Editing a minibinder against an actinomycete ester cyclase

The binder covers a surface made mostly of beta strands on its target, an ester cyclase from Actinomycetes. Leucine, valine and aromatic side chains offer nonpolar packing there, alongside charged residues and backbone groups available for hydrogen bonds. No experimental measurements are used here: all structures and binding effects are computational predictions.

Target sequence: MTDNAAIARRLFTALQDADVPVIHELIAEDLVDHSPMFGRNAFERENLKESAVRFKTAFPDVRIRTEHVLADGDKVLVYEIVSGTHTGPFGERPPTGRTMRVQAAHVLRIAGGKVVEHWSVRELDSMRAALGVDADGTPHGD

Starting binder sequence: MSESSKEIISALAEKLKRNFKKNENSKEIEELMKLIAALFSVIRGFSEEEKEEFFRQAQEELKKR

Predicted starting complex, target first:
């Protein structure tokens, strides 16, 4: 029995921790990510992994609370709260010391025990403010 | 929790269920994501009790055929 809600919960814990082996276990190599956090690269799973590492680097104390998980058929809806403090670097940018608290909803399609598609709606204003970037991830003008 | 809040929560949970169960192709998924964006805007304003009740009812609705 594959419990898709449990897969989703394990995935977000792995993303929180930048636990690459677990991300590889739970995400299909050919993931189609319709809502990438920091843009796209040639491999969607690789983009997800890089985003998780980059995010954890910027927010070493990051916590992802999977407040609610609703599973039906091959789809899982996840409602989560993400929090952290910008105390690590974000690319070449120094930390700002600001906190973020982000609410997000995600839909995952799961096949064969792996996530094969992802969509999300995210409230990113506090994250952008904490990182010192604008709406598309571009640094604020100096 | 007020009776009008309970009625709103029940209606939203049923709407989520109907859209979640029927979304099999990319057009249907686009409609689901529009609904989720709208729900997200509403539930952000809910108390913790109201959020818990919404998700409890959504789960109950999804268990129905």
């Amino acid at each position: 029995m594959t419990d898709n809600a449990a897969i989703a919960r394990r995935l977000f814990t792995a993303l929180q921790d930048a636990d690459v082996p677990v991300i590889h276990e739970l995400i299909a190599e050919d993931l189609v990510d319709h809502s990438p956090m920091f843009g796209r690269n040639a491999f969607e799973r690789e983009n997800l992994k890089e985003s998780a590492v980059r995010f954890k680097t910027a927010f070493p104390d990051v916590r992802i609370r999977t407040e609610h998980v609703l599973a039906d058929g091959d789809k899982v809806l996840v409602y989560e709260i993400v929090s952290g403090t910008h105390t690590g670097p974000f690319g070449e940018r120094p930390p700002t010391g600001r906190t973020m608290r982000v609410q997000a909803a995600h839909v995952l399609r799961i096949a064969g025990g792996k996530v094969v598609e992802h969509w999300s709606v995210r409230e990113l204003d506090s994250m952008r403010a904490a990182l010192g970037v604008d709406a598309d991830g571009t640094p604020h003008g100096d | 929790m007020s009776e009008s809040s309970k009625e709103i929560i029940s209606a939203l949970a049923e709407k989520l269920k109907r859209n979640f169960k029927k979304n099999e192709n990319s057009k249907e998924i686009e409609e689901l994501m529009k609904l989720i964006a709208a729900l997200f805007s509403v539930i952000r304003g809910f108390s913790e009790e109201e959020k818990e009740e919404f998700f409890r009812q959504a789960q109950e609705e999804l268990k129905k055929r």

The binder has 65 residues in three helices. On the first, Phe20 lies against target Asp72, Lys75, Val76 and Leu77. On the second, Ile29 and Met33 meet target Trp119, Phe40 reaches target Tyr79, and Arg44 pairs with target Glu123. The third lays Phe55, Gln59 and Leu62 around target Leu70. Each variant makes one edit to the template, meaning the best design so far, and is compared with it.

1. With tyrosine in place of Lys51, predicted affinity is flagged as sharply down. This third-helix lysine only grazes target His68, Tyr79 and Gln103, yet with tyrosine the binder can no longer be placed reliably. A rigid ring may not fit where a flexible chain does, though the sparse contacts cannot establish that. The template stays.

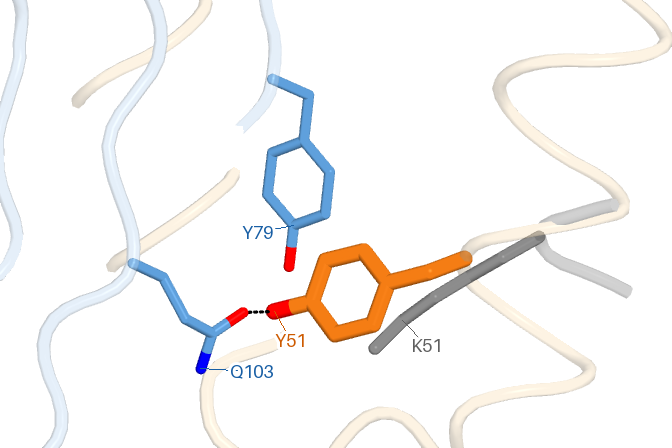
Tyrosine (orange) in place of binder Lys51 (gray), with target Tyr79 and Gln103 (blue). These views use one predicted model apiece and draw its polar contacts as dashes; the text counts only contacts that most of the models share.

2. The variant with tyrosine in place of Leu62 shows a predicted loss of affinity. From the third helix, either side chain rests against target Leu70 and Asp72, but the salt bridge between binder Lys21 and that aspartate disappears. The larger ring may disturb this corner of the interface, and leucine is kept.

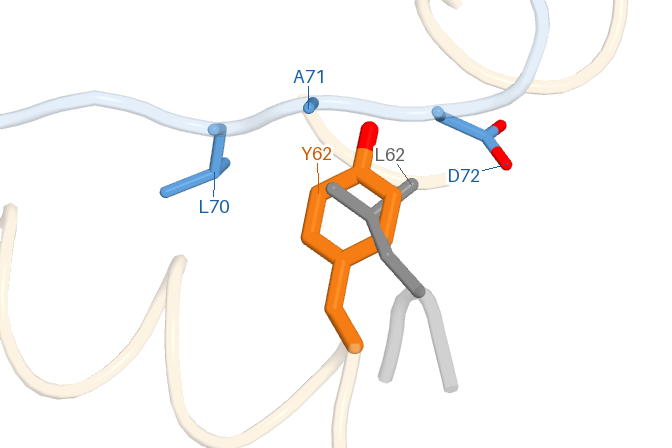
Tyrosine in place of binder Leu62, with target Leu70, Ala71 and Asp72.

3. When introduced into this binder, alanine in place of Phe20 is predicted to impair binding severely. Phenylalanine spans target Asp72, Lys75, Val76 and Leu77 and makes a backbone hydrogen bond to Lys75, whereas the variant has no dependable binding arrangement. A methyl group covers little of that surface, suggesting that the ring is an anchor. The edit is dropped.

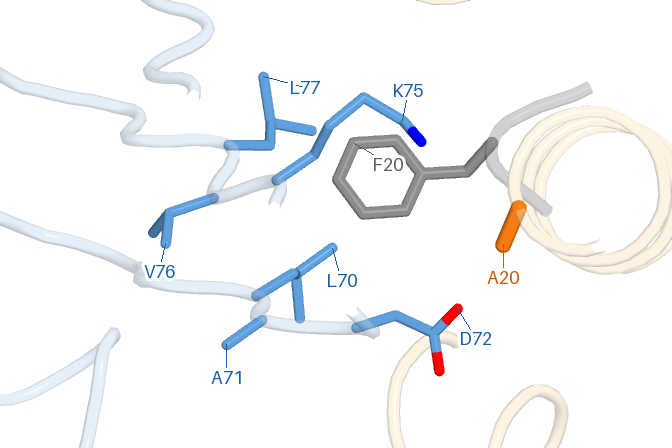
Alanine in place of binder Phe20, overlaid on the template's pose, with target Asp72, Lys75, Val76 and Leu77.

4. Here alanine in place of Asn23 raises predicted binding. This residue, in the loop after the first helix, makes a backbone hydrogen bond to target Lys75 both before and after. The contacts do not explain the gain, since binder Lys21 loses its salt bridge to target Asp72 and binder Glu52 approaches the like-charged target Glu67. The variant becomes the template.

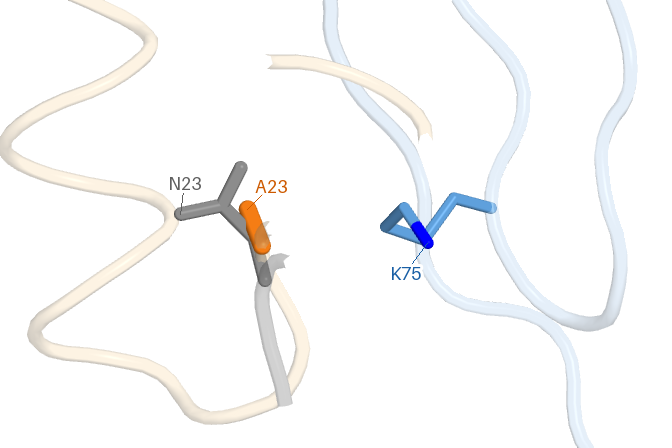
Alanine in place of binder Asn23, with target Lys75.

5. Aspartate in place of Glu52 in the binder is expected to leave affinity about the same. On the third helix, the shorter acid exchanges its closeness to target Glu67 for a hydrogen bond to target His68. That looks favorable, but polar contacts compete with water and may bring little net benefit. The template keeps glutamate.

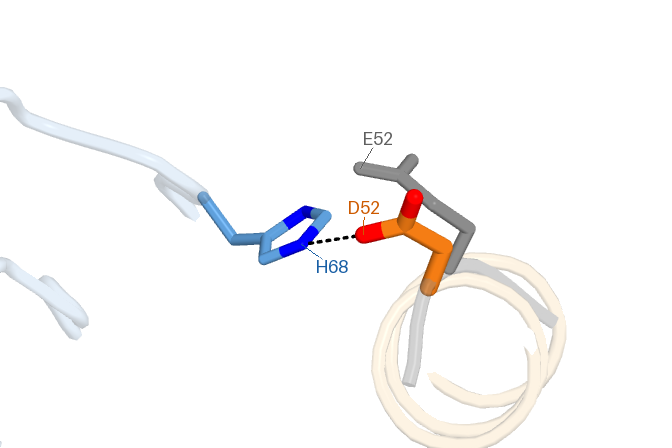
Aspartate in place of binder Glu52, with target His68.

6. With tyrosine in place of Phe20, predicted affinity registers as roughly flat. The ring still lies against target Asp72, Lys75 and Leu77, and now hydrogen bonds to the backbone of target Leu70 and Lys75. Binder Lys21 also regains its salt bridge to target Asp72. The cost of stripping water from the hydroxyl may offset these additions, and phenylalanine stays.

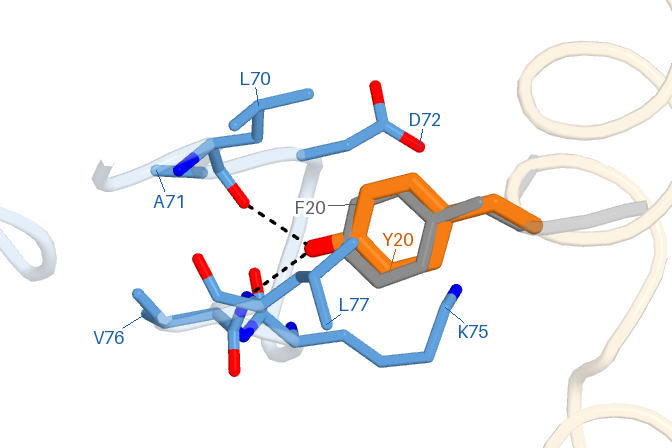
Tyrosine in place of binder Phe20, with target Leu70, Asp72, Lys75 and Leu77.

7. The variant with glutamine in place of Lys21 comes out near parity in predicted affinity. In this template the first-helix lysine only brushes target Asp72 and Lys75, as does glutamine, so removing the charge probably sacrifices little. Binder Glu52 also moves away from target Glu67, without evident benefit. The edit is not carried forward.

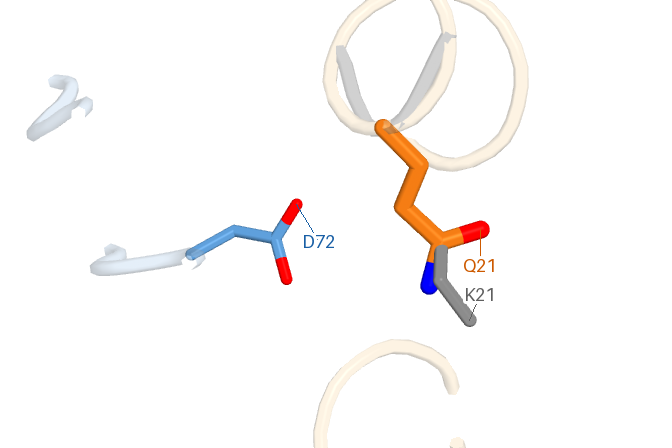
Glutamine in place of binder Lys21, with target Asp72.

8. When introduced into the template, glycine in place of Phe20 greatly impairs modelled binding. The ring's packing vanishes, glycine merely skims target Asp74, and the binder shifts. Binder Lys17 gains a salt bridge to target Asp72, but binder Leu16, Ala23 and Ser26 lose their contacts with target Leu77, Lys75 and Glu117, respectively. The ring seems to hold its neighbors in register, and it is retained.

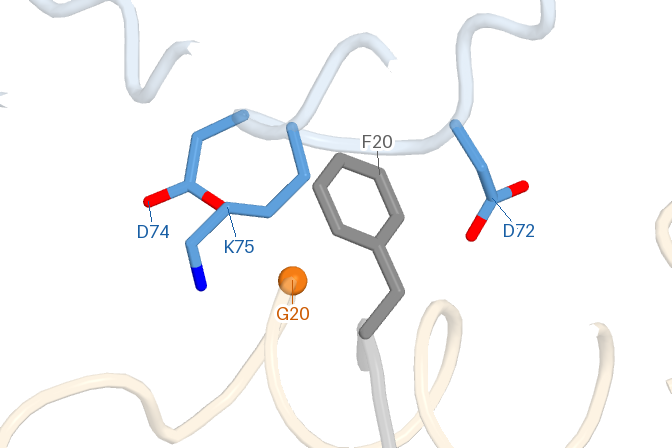
Glycine in place of binder Phe20, with the template overlaid on the new pose beside target Asp72, Asp74 and Lys75.

9. Here arginine in place of Lys21 raises computed binding. Where lysine makes only glancing contact, arginine forms a salt bridge with target Asp72. Its longer reach and broad guanidinium group probably make the carboxylate easier to engage from the first helix. Arg21 joins Ala23 in the template.

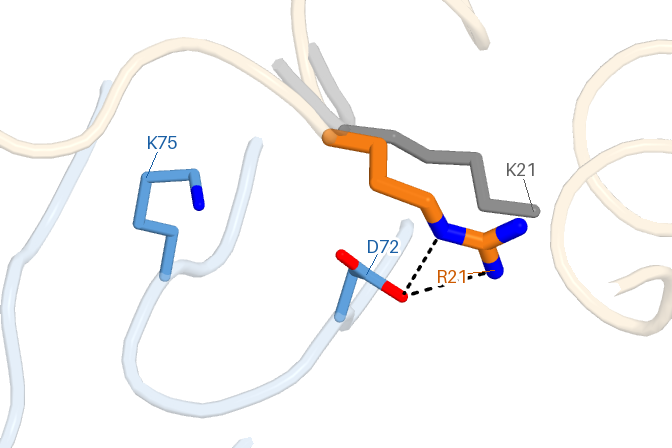
Arginine in place of binder Lys21, with target Asp72 and Lys75.

10. Leucine in place of Met33 in the binder is expected to lower affinity. Leucine keeps this second-helix position against target Val107, Trp119, Ser120 and Val121, and adds target Ala105. Nearby contacts rearrange: binder Ser26 trades target Glu117 for Trp119, while target Lys75 loses binder Ile29 and pairs with binder Glu24. A branched side chain may fit less comfortably than flexible methionine, which stays.

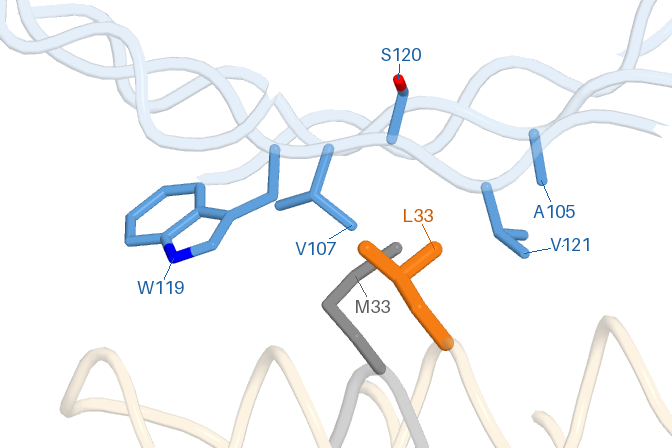
Leucine in place of binder Met33, with target Ala105, Val107, Trp119, Ser120 and Val121.

11. With asparagine in place of Met33, predicted affinity is flagged as down. Of methionine's target partners, only Trp119 remains. Binder Phe40 also changes partners, and binder Glu24 loses a backbone hydrogen bond to target Arg109. A short polar amide seems poorly suited to this largely nonpolar patch, and the template is unchanged.

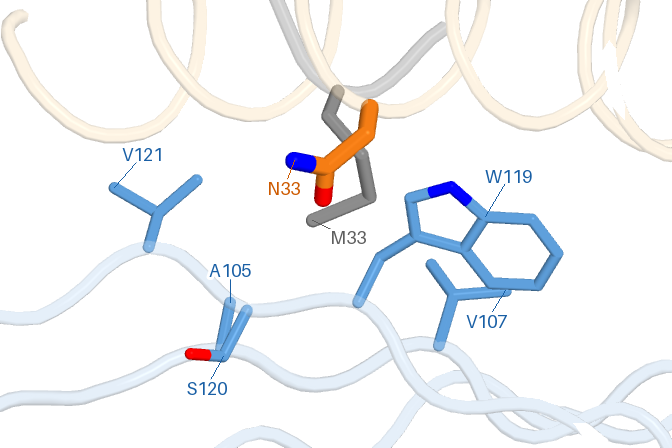
Asparagine in place of binder Met33, with target Val107, Trp119, Ser120 and Val121.

12. The variant with glutamate in place of Arg21 shows a predicted loss of affinity. The salt bridge to target Asp72 is gone, and glutamate has little contact with either that residue or target Lys75. Losing the charge pair probably accounts for the result, perhaps with some repulsion between the acids. Arginine is kept.

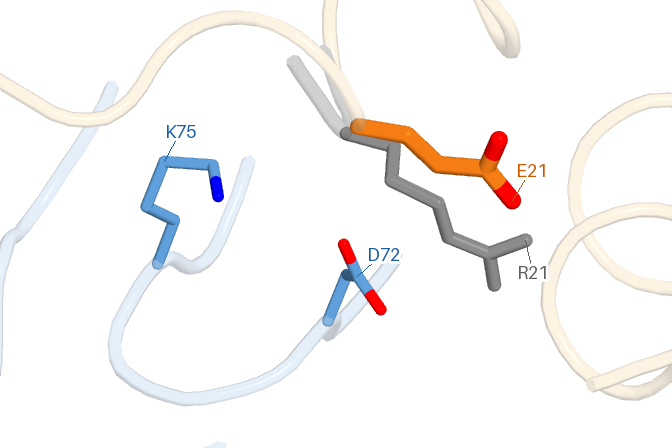
Glutamate in place of binder Arg21, with target Asp72 and Lys75.

13. When introduced into this binder, aspartate in place of Phe20 is predicted to weaken binding drastically. No trustworthy placement of the binder emerges, so there are no new contacts to read. The edit presumably both removes the ring's packing and brings a negative charge near target Asp72 and the nonpolar Leu77. It is discarded.

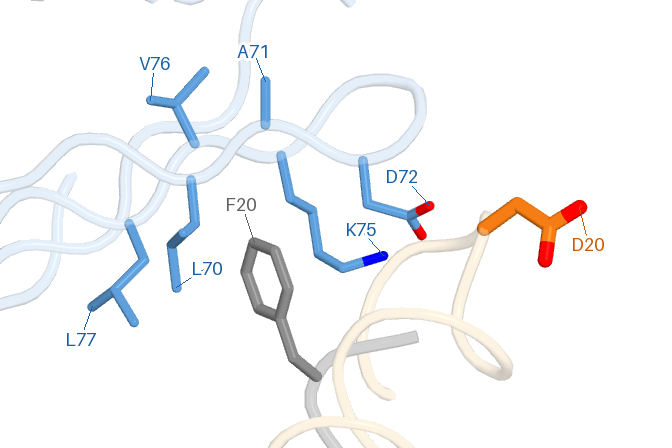
Aspartate in place of binder Phe20, overlaid on the template's pose, with target Asp72, Lys75, Val76 and Leu77.

14. Here valine in place of Leu62 lowers predicted binding. Leucine rests against target Asp72, while valine, one carbon shorter, makes no lasting contact with the target. New packing of binder Ile36 against target Val121 and binder Gln59 against target His68 does not compensate. Leucine's reach and shape appear to suit the position, and it remains.

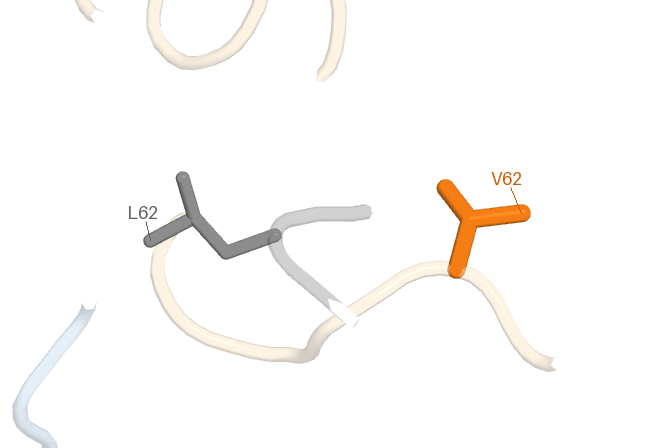
Valine in place of binder Leu62, with the template overlaid on the new pose.

15. Glutamate in place of Ala23 in the binder is expected to lower affinity steeply. The position loses its backbone hydrogen bond to target Lys75, as does binder Phe20, and binder Glu24 loses its own to target Arg109. Some packing is gained elsewhere, but the larger, charged side chain seems to unsettle the loop. A residue that binds through its backbone can thus still be sensitive to side-chain choice. Alanine stays.

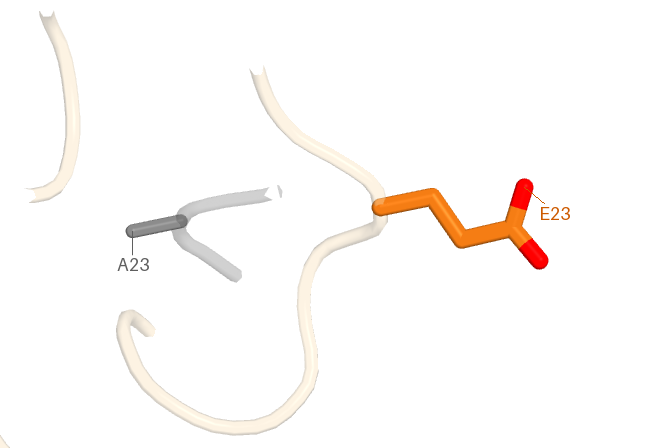
Glutamate in place of binder Ala23, with the template overlaid on the new pose.

16. With histidine in place of Phe20, predicted affinity registers as far down. Histidine only grazes target Asp74 and Lys75, giving up phenylalanine's packing and backbone hydrogen bond, and binder Glu24 loses its bond to target Arg109. Since tyrosine is tolerated, the site apparently needs a larger, less polar ring than imidazole. The template keeps phenylalanine.

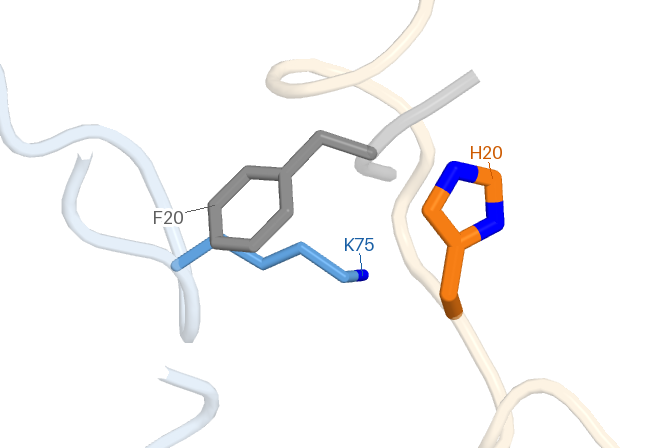
Histidine in place of binder Phe20, with the template overlaid on the new pose beside target Lys75.

17. The variant with isoleucine in place of Phe55 shows a large predicted loss of affinity. Both residues meet target His68 and Tyr79 from the third helix, but a branched aliphatic chain may match those rings less well than a flat aromatic face. Elsewhere, binder Arg44 switches from target Glu123 to Asp125, binder Glu48 pairs with target Arg101, and binder Leu62 leaves target Asp72. The edit is set aside.

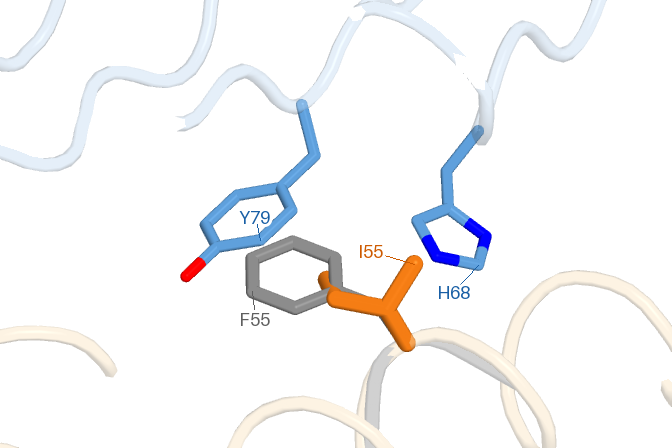
Isoleucine in place of binder Phe55, with the template overlaid on the new pose beside target His68 and Tyr79.

18. When introduced into the template that now carries Arg21 and Ala23, tyrosine in place of Leu62 impairs predicted binding. Leucine touches target Asp72, whereas tyrosine finds no stable partner, and binder Arg21 loses its salt bridge to that aspartate. New contacts by binder Glu48 and Gln59 do not make up the difference. Position 21 loses the same bridge in variant 2, which suggests a shared cause. Leucine is retained.

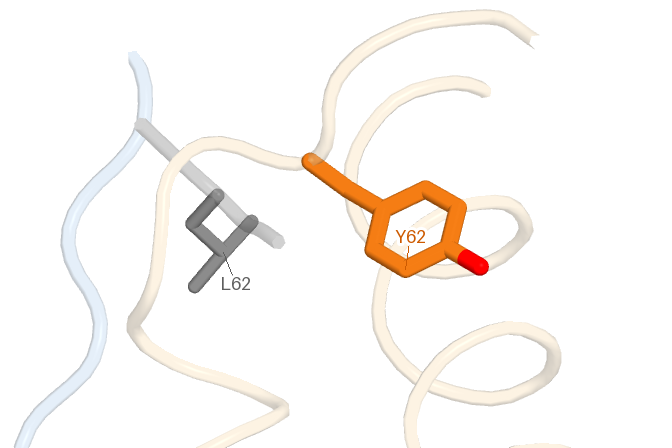
Tyrosine in place of binder Leu62, with the template overlaid on the new pose.

19. Here valine in place of Ile29 raises modelled binding. Early in the second helix, the smaller side chain keeps its packing against target Val107 and Trp119 and lets go of target Lys75, while binder Phe20 gains contact with target Val107. Trimming one carbon may let the anchoring ring settle more closely. This variant becomes the template.

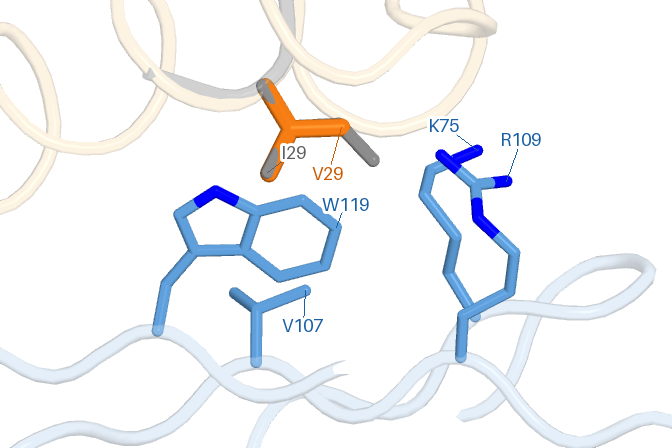
Valine in place of binder Ile29, with target Lys75, Val107, Arg109 and Trp119.

The best design overall carries arginine in place of Lys21, alanine in place of Asn23 and valine in place of Ile29. It is predicted to bind far better than the starting binder, and its interface is modelled with confidence.

Final binder sequence: MSESSKEIISALAEKLKRNFRKAENSKEVEELMKLIAALFSVIRGFSEEEKEEFFRQAQEELKKR

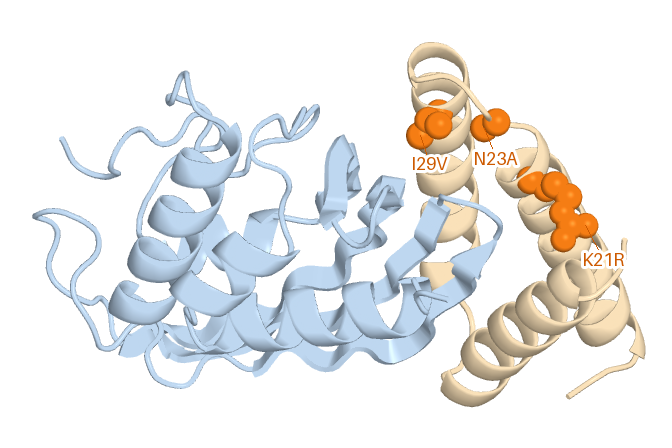
The whole final complex, with the target in pale blue, the binder in pale orange and the side chains that differ from the start as orange spheres.

Against this target, the predictions favor a six-membered aromatic ring at binder position 20, lying over target Asp72 and Lys75 through Leu77. Phenylalanine and tyrosine serve about equally. They also favor phenylalanine at 55 against target His68 and Tyr79, flexible methionine at 33 and compact valine at 29 against target Val107 and Trp119, and leucine at 62 beside target Leu70 and Asp72.

Around that packing, the predictions favor arginine at binder position 21 to pair with target Asp72, and alanine at 23 in a loop that makes backbone hydrogen bonds to target Lys75 and Arg109. Binder Leu16, Ala37, Phe40 and Gln59 add packing, while binder Ser26 and Arg44 engage target Glu117 and Glu123, although no variant tests these positions.

The edits to avoid, by these predictions, are small, charged or histidine side chains at binder position 20, glutamate at 21 or 23, leucine or asparagine at 33, tyrosine at 51, isoleucine at 55, and either valine or tyrosine at 62.